# Variants of a minibinder against Cys-tRNA(Pro)/Cys-tRNA(Cys) deacylase

The binder covered a lysine-rich surface of the Cys-tRNA(Pro)/Cys-tRNA(Cys) deacylase from Chloroflexota, formed by several loops, a helix and part of a strand. All structures and binding changes described here were computed predictions, not laboratory measurements.

Target sequence: MTINNVTRFLDSKKVKYQAFELPAEKLGAIESARLLGVSPKQVFKTIVVLRNKPGKPILAVVPGGSEVDLKALASAVGEKKLQLSTQAEAEKLTGLLAGGISPLALLNKGFQVWLDQSARNFDEIHISGGQRGLNIRLPVDALITLTNARMAVISHPENNQ

Starting binder, 65 residues: QKFILTEQQKRNNRELDALEAMDYDDLSGAQKELLERLMYLYLQREKERARIEGEDDEEDRGNWQ

Modelled complex:
């Protein structure tokens, strides 16, 4: 099984988690959910959100099949305006590759973590393990404690086109 | 049409990289403010570069996950 800084950290904190190997490529939350055999609502993606002024970006952790609600997030954070990052921006700001971005891999970088309220519909959720090909299922309460995540309704379903 | 970095911008990029390599809690308050300002300047320059070079990366905001 894949071992990295995130799994070593979780082991050191004695967190009960499960690690899953997926293809080591850029996978979205929906495709990851398909491969894991779970609902996309239980697989959370980490979106790097930019402030409209100097300041550390925000990590918005939202379920597959949903988009970040920028207005709700801005209100919760106390900012007038937020912007979604591009892939290049997210990778530069985190030092991680798209498909492998995880709040658990960024604990020492000063990011503020916001977890969508829908995570409370589950005892455990799936998130990236901080590298492509590694997915982690862990208790929601553990994720909140470890990342000091704030919770709010910060997502909305993607429109059907 | 090519975006060309000034010498100051190159120096800023090197300083940004150095600050990003440190644990955030090890940075002084002044270093944290500098890091945040340099990150913001970097992002503004990347937006300008993309516009000048005719790249269409704005379409992919948020869709990369």
């Amino acid at each position: 099984m894949t071992i990295n800084n995130v799994t070593r950290f979780l082991d050191s904190k004695k967190v009960k988690y499960q690690a899953f190997e997926l293809p080591a490529e850029k996978l979205g939350a929906i495709e990851s959910a398909r491969l894991l055999g779970v609902s996309p609502k239980q697989v959370f993606k980490t979106i790097v959100v930019l402030r409209n002024k100097p300041g550390k970006p925000i990590l918005a952790v939202v379920p597959g099949g949903s988009e970040v609600d920028l207005k709700a997030l801005a209100s919760a954070v106390g900012e007038k305006k937020l912007q979604l990052s591009t892939q290049a921006e997210a990778e530069k700001l985190t030092g991680l590759l798209a498909g492998g971005i995880s709040p658990l891999a960024l604990l020492n970088k000063g990011f503020q973590v916001w977890l969508d309220q829908s995570a409370r519909n589950f005892d455990e959720i799936h998130i990236s393990g901080g590298q492509r090909g590694l997915n982690i299922r862990l208790p929601v309460d553990a994720l909140i404690t470890l990342t000091n995540a704030r919770m709010a309704v910060i997502s909305h379903p993607e429109n059907n086109q | 049409q090519k975006f060309i970095l000034t010498e100051q911008q190159k120096r800023n990029n090197r300083e940004l990289d150095a600050l990003e390599a440190m644990d955030y809690d090890d940075l002084s308050g002044a270093q944290k403010e500098l890091l945040e300002r340099l990150m913001y300047l970097y992002l503004q320059r990347e937006k300008e570069r993309a516009r000048i070079e005719g790249e269409d990366d704005e379409e992919d905001r948020g869709n990369w996950q």

In the starting model, Asp17 and Glu20 of the binder's first helix formed salt bridges with target Lys92. The second helix lay against the target's Lys53–Pro57 loop and Glu89–Leu93 segment, while the tail placed binder Arg61 and Trp64 beside target Ser85. Each variant was made from the incumbent, the best design so far, and compared with it. Only mutations in a variant with a positive predicted effect were carried forward.

## 1. D60S

The predicted effect of D60S was neutral. In the binder's tail, Asp60 had only grazed target Ser85, Thr86 and Gln87, and serine grazed Thr86. So peripheral a carboxylate probably contributed little.

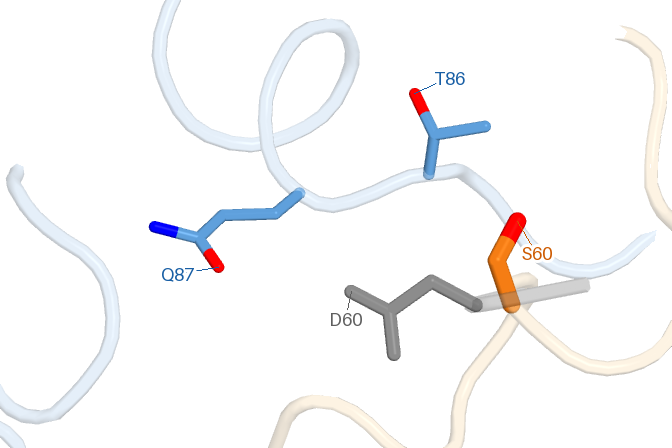
D60S, with the old side chain in gray, the new one in orange, and target Thr86 and Gln87 in blue. The close-ups each come from a single predicted structure, whose polar contacts are dashed; the text follows the consensus of the predictions, so the two can differ.

## 2. Y40F

Y40F made no appreciable difference to the prediction. On the binder's second helix, phenylalanine kept the tyrosine's contacts with target Lys53 and Pro54 and also reached Asn52. The hydroxyl therefore appeared dispensable.

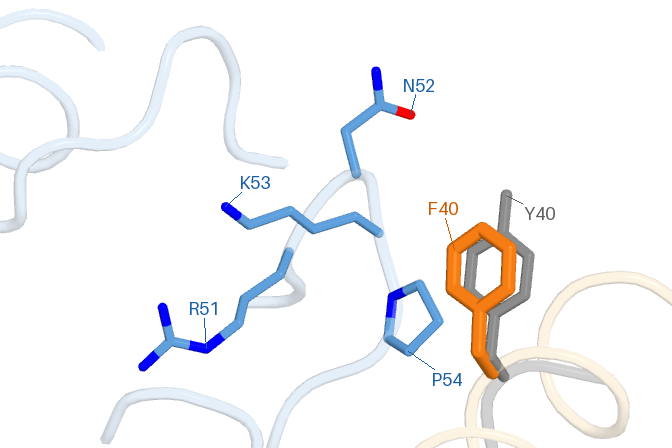
Y40F beside target Arg51, Asn52, Lys53 and Pro54.

## 3. E36Q+Y40I

E36Q+Y40I had a strongly negative predicted effect. Binder Glu36 and Tyr40 had covered the target loop from Lys53 to Lys56, but the variant could not be placed reliably. Branched isoleucine may have been a poor substitute for a flat ring against proline, although the two mutations were not separated.

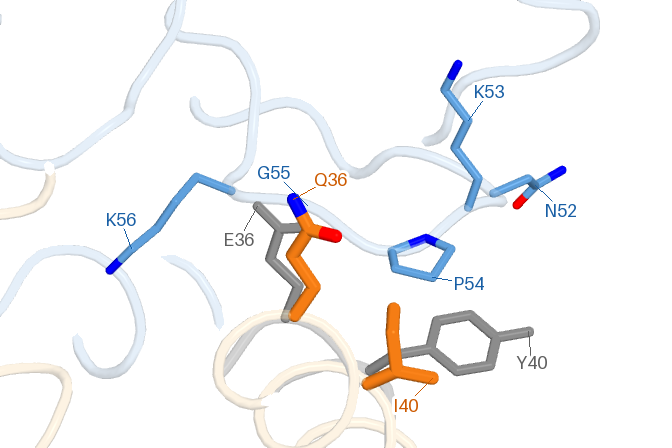
E36Q+Y40I along the target loop from Asn52 to Lys56.

## 4. D57G

For D57G, the predicted effect was neutral. Binder residue 57, in a loop, only brushed target Thr86 before and after, suggesting that the aspartate side chain did little there.

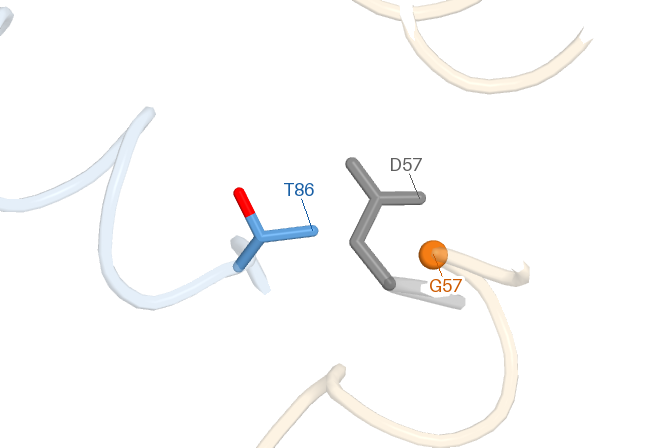
D57G near target Thr86.

## 5. M22E+Y40S

The predicted effect of M22E+Y40S was negative. Binder loop residue 22 stayed at the fringe of target Lys109, whereas Ser40 reduced the ring's packing to a glancing contact with target Pro54. The salt bridge from binder Glu20 to target Lys92 also disappeared. Loss of the ring was a plausible cause, though not an isolated one.

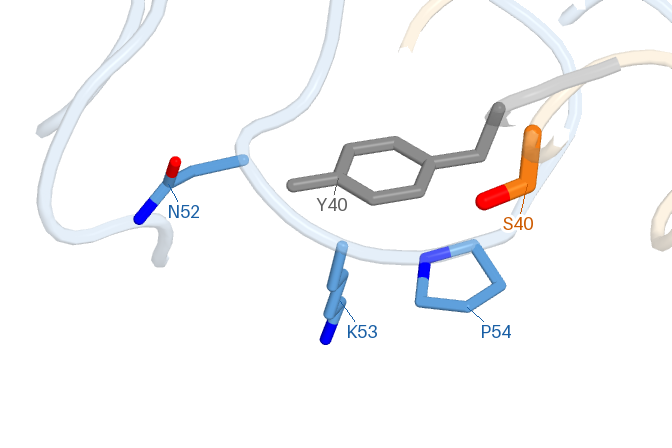
Y40S beside target Asn52, Lys53 and Pro54.

## 6. D23E+Y40E

D23E+Y40E gave a negative predicted effect. Binder Asp23, in a loop, had hydrogen-bonded to target Asn108, but the new pose was too uncertain to interpret. Every nonaromatic replacement of binder Tyr40 had now fared poorly, which suggested a preference for a ring, although each came with another mutation.

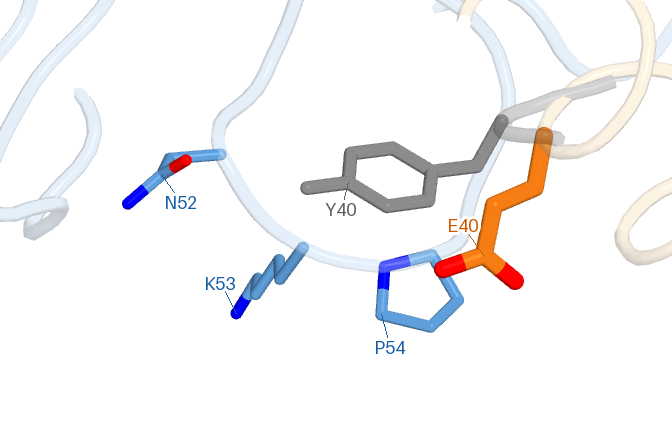
Y40E with target Asn52, Lys53 and Pro54.

## 7. R45T+E55D

R45T+E55D had a positive predicted effect and became the incumbent. Neither binder position, 45 in the second helix or 55 in the following loop, touched the target consistently before or after. Elsewhere, binder Ala21 and Met22 gained backbone hydrogen bonds to target Lys109, and binder Glu20 exchanged its salt bridge for packing against target Leu93. The benefit was presumably indirect and could not be assigned to either mutation.

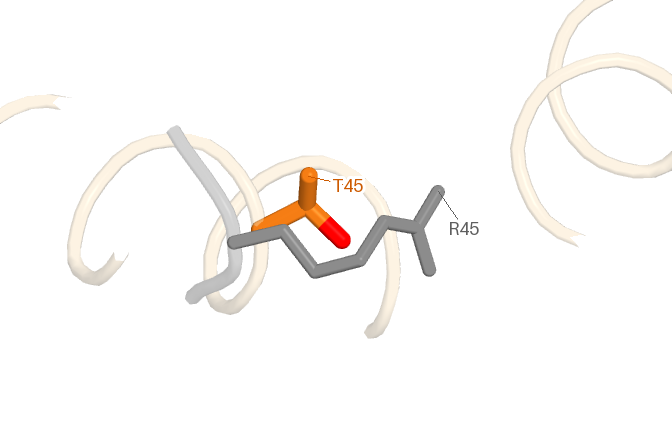
R45T, with no target residue close enough to be drawn.

## 8. L43F+E46D

For L43F+E46D, the predicted effect was strongly negative. On the second helix, binder Leu43 had rested against target Leu50, Glu89 and Leu93; phenylalanine lost Leu50 and met Lys92 instead. Shortening binder Glu46 removed a light contact with target Glu89, and the recently gained bonds to target Lys109 vanished. The ring may have been too bulky, but E46D could also have contributed.

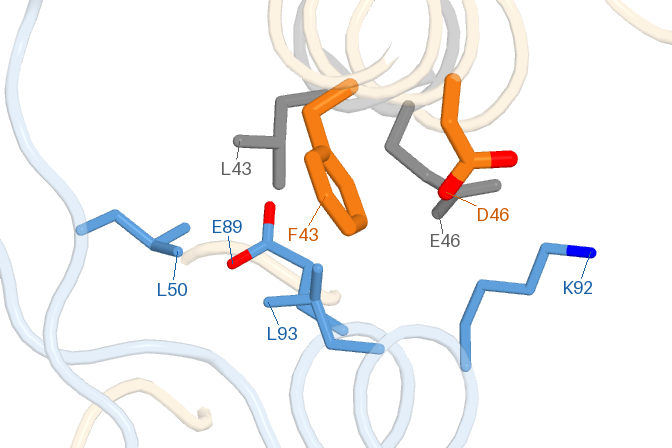
L43F+E46D among target Leu50, Glu89, Lys92 and Leu93.

## 9. L43V

The predicted effect of L43V was positive, and it joined R45T+E55D in the incumbent. Valine kept contact with target Leu50 and Glu89 while giving up Leu93, and binder Lys47 gained a hydrogen bond to target Gln83. A smaller hydrophobic side chain may have let the helix settle more comfortably.

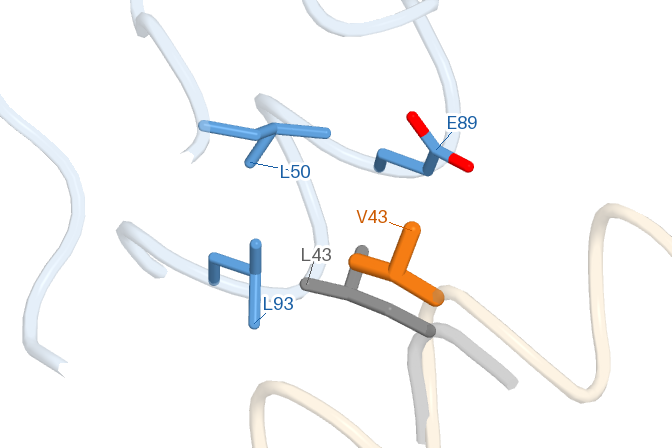
L43V among target Leu50, Glu89 and Leu93.

## 10. D17E+E36K

D17E+E36K was neutral in its predicted effect. The longer binder Glu17 preserved the salt bridge to target Lys92. Binder Lys36 kept contact with target Gly55 but not Lys56, while binder Asp23 gained a salt bridge to target Lys109. An acid at binder position 36 thus seemed unnecessary.

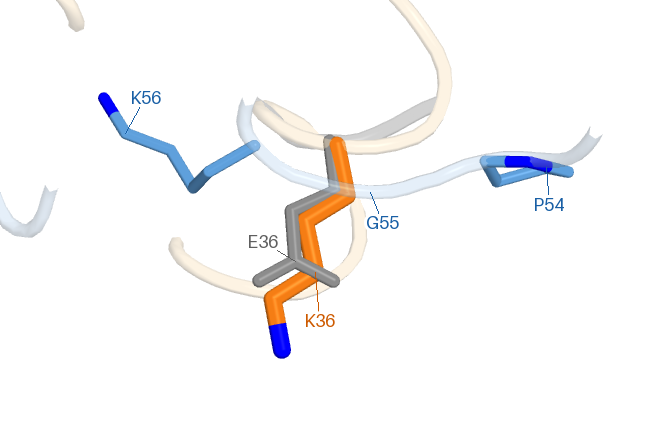
E36K beside target Pro54, Gly55 and Lys56.

## 11. M39L+Q65W

A strongly negative predicted effect accompanied M39L+Q65W. On the second helix, binder Met39 had spanned target Lys56, Pro57 and Leu93, and leucine no longer reached Pro57. At the binder's terminus, tryptophan lay against target Lys45 and Ile47, which glutamine had only skimmed. Either the lost reach or the added bulk could have been responsible.

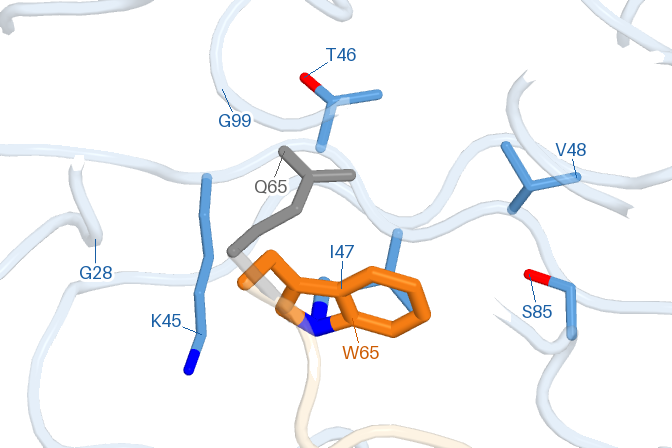
Q65W near target Gly28, Lys45 to Val48, Ser85 and Gly99.

## 12. L35Y+R61I

L35Y+R61I had a negative predicted effect. Binder Leu35, on the second helix, had scarcely met the target, whereas tyrosine hydrogen-bonded to the backbone of target Lys109. Binder Ile61 still touched target Leu84 but lacked arginine's hydrogen bond to that backbone and its salt bridge to target Glu89. These losses may have outweighed the gain, or the tyrosine may itself have been unfavorable.

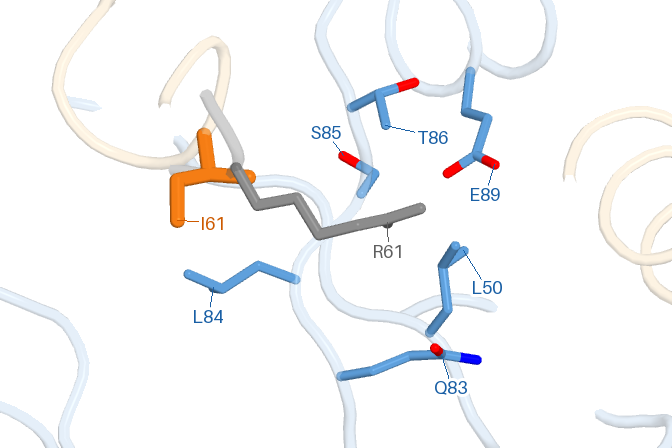
R61I beside target Leu50, Gln83 to Thr86, and Glu89.

## 13. Y42I+R61T

The predicted effect of Y42I+R61T was neutral. On the second helix, binder Ile42 lost the tyrosine's contacts with target Glu89 and Lys92, and binder Thr61 only skimmed target Ser85 to Gln87. New packing of binder Met39 against target Phe111 and binder Val43 against target Leu93 may have compensated. Arg61 was evidently not indispensable to the binder, despite its extensive contacts.

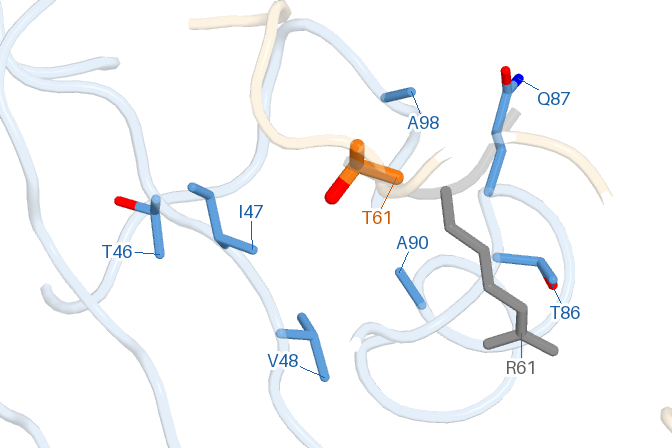
R61T, with the old binder laid onto the new pose, near target Thr46 to Val48, Thr86 and Gln87.

## 14. E20L+D55E

E20L+D55E produced a positive predicted effect and became the incumbent, restoring the original Glu55 to the binder. Binder Leu20 kept the backbone hydrogen bond to target Lys109, and binder residue 55 still made no steady contact. Leucine might have suited the neighborhood of target Leu93 better than a carboxylate, but the contacts did not explain the gain or identify its source.

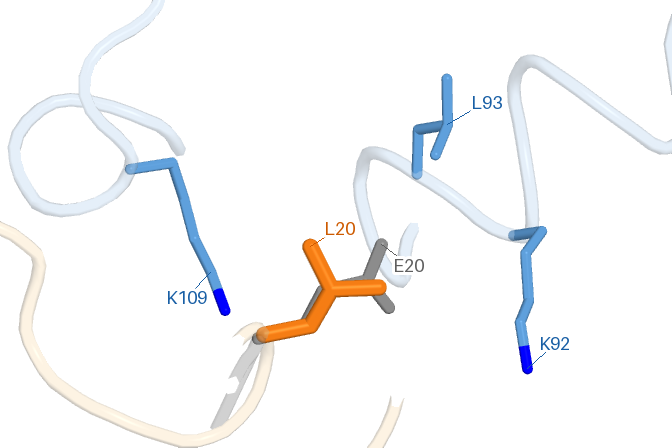
E20L near target Lys92, Leu93 and Lys109.

## 15. R37F+D57L

With R37F+D57L, the predicted effect was strongly negative. On the second helix, binder Phe37 lost arginine's slight contact with target Pro54, while binder Leu57 settled against target Gln87. The pose shifted, breaking the backbone hydrogen bonds from binder Leu20 and Tyr24 to target Lys109 and Asn108, respectively. Either new hydrophobic group may have encouraged this poorer placement.

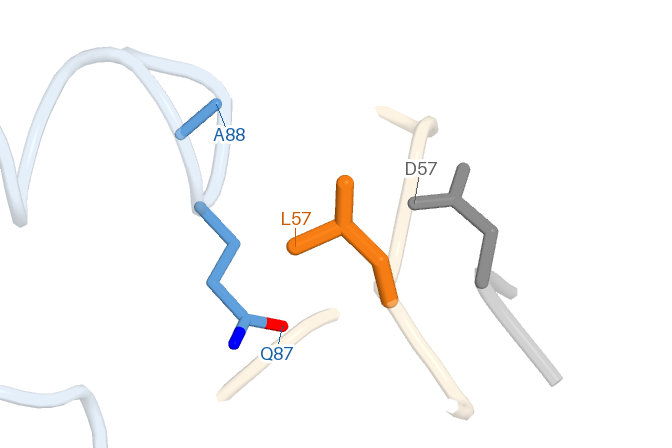
D57L, with the old binder laid onto the new pose, beside target Gln87 and Ala88.

## 16. Y42R+K47H

Y42R+K47H had a strongly negative predicted effect. Binder Tyr42 had lain against target Glu89 and Lys92, and binder Lys47 had hydrogen-bonded to target Gln83; no trustworthy pose emerged for their replacements. Since Y42I had been tolerated in another pair, repulsion between arginine and target Lys92, or the change to histidine, seemed a likelier cause than loss of the ring.

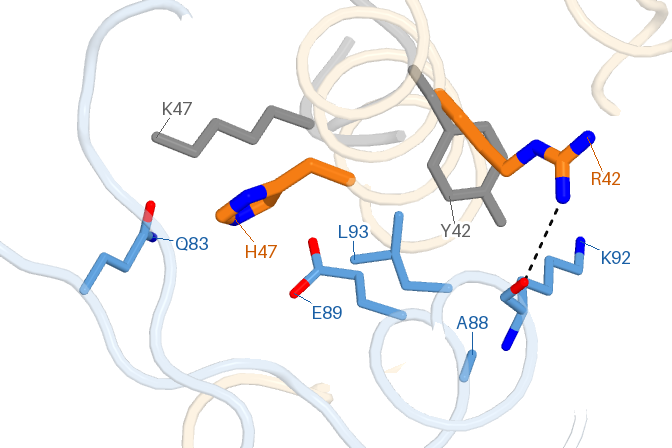
Y42R+K47H with target Gln83, Ala88, Glu89, Lys92 and Leu93.

## 17. D17R+R61L

The predicted effect of D17R+R61L was strongly negative. Binder Arg17 put a positive charge beside target Lys92, replacing a salt bridge. Binder Leu61 made only faint contact with target Leu84 to Thr86, and binder Trp64 lost its hydrogen bond to target Ser85. Charge repulsion was a reasonable explanation, although the loosened tail may also have mattered.

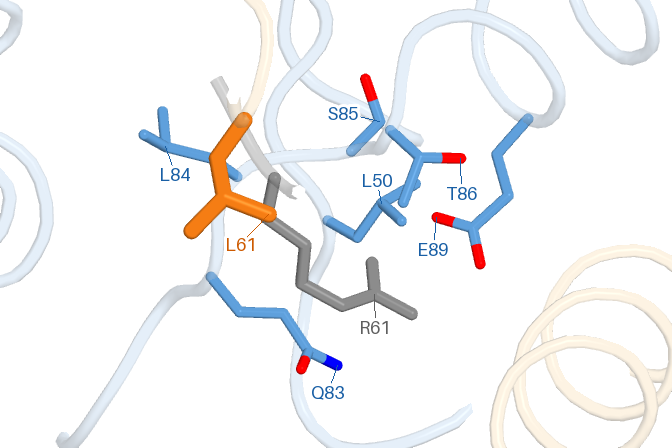
R61L beside target Leu50, Gln83 to Thr86, and Glu89.

## 18. Y42F+Q65E

Y42F+Q65E left the prediction essentially unchanged. Binder Phe42 retained the contacts with target Glu89 and Lys92, suggesting that this hydroxyl was also unnecessary. Binder Glu65 kept target Ile47 and added Lys45, without a net benefit.

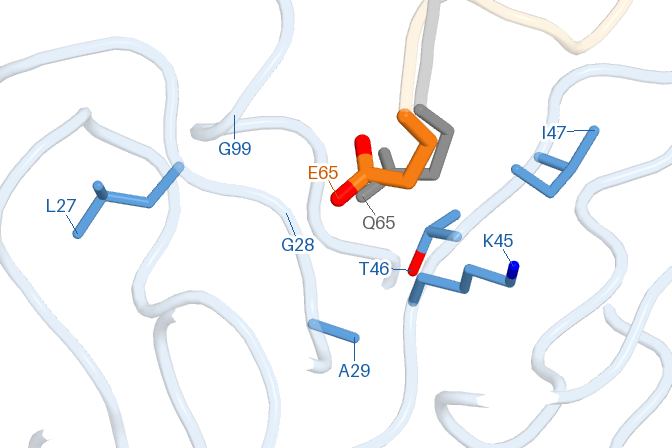
Q65E near target Leu27 to Ala29, Lys45 to Ile47, and Gly99.

## 19. D57S

D57S had a neutral predicted effect. Like aspartate and glycine at this binder position, serine only brushed target Thr86, consistent with a peripheral site that accepted small residues.

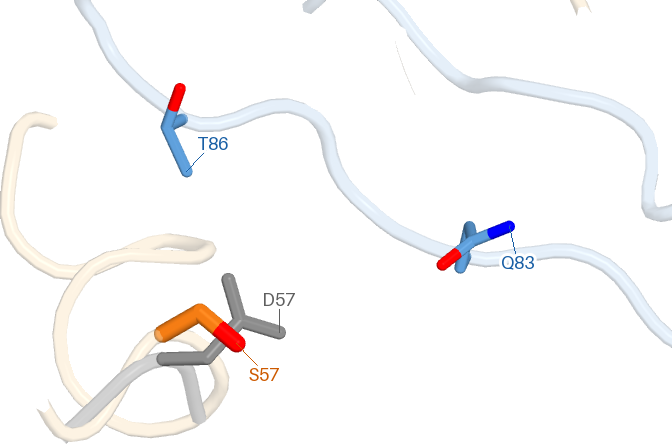
D57S near target Gln83 and Thr86.

## What the predictions favored

The best design was variant 14, which differed from the start by E20L+L43V+R45T. Its predicted binding was far better than that of the start, and its interface was modelled with confidence.

Final binder: QKFILTEQQKRNNRELDALLAMDYDDLSGAQKELLERLMYLYVQTEKERARIEGEDDEEDRGNWQ

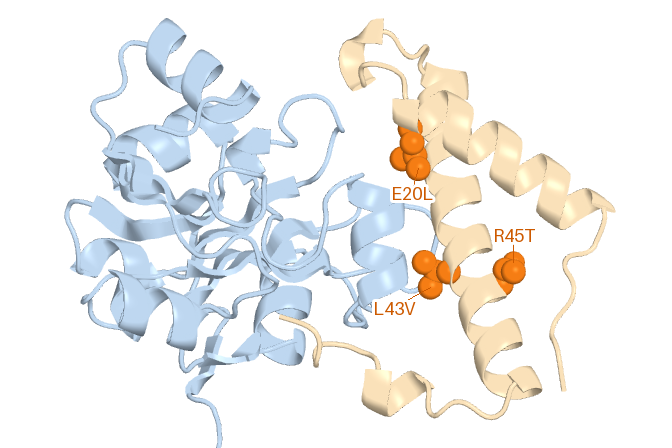
The final complex, with the target in pale blue, the binder in pale orange, and side chains that differ from the start as orange spheres.

On the binder's second helix, the predictions favored an aromatic ring at position 40, against target Lys53 and Pro54, and a compact hydrophobic residue at position 43, against target Leu50 and Glu89. Evidence from paired mutations alone supported an acid at binder position 17, facing target Lys92, along with Leu20, Met39 and Thr45 in the binder.

Binder Tyr24 held the target loop around Asn108, and binder Trp64 combined a hydrogen bond to target Ser85 with broad packing, though neither was mutated to test its importance. Binder Lys47 and Arg61 supplied polar contacts to target Gln83, Leu84 and Glu89, but the arginine was replaceable in one pairing. Binder positions 57 and 60 tolerated small residues.

The predictions disfavored variants with a nonaromatic residue at binder position 40, a bulky ring at 43 or 65, arginine at 17 or 42, or added hydrophobic groups at 37 and 57. Each of these cautions came from paired mutations, so they marked changes to avoid without establishing a single cause.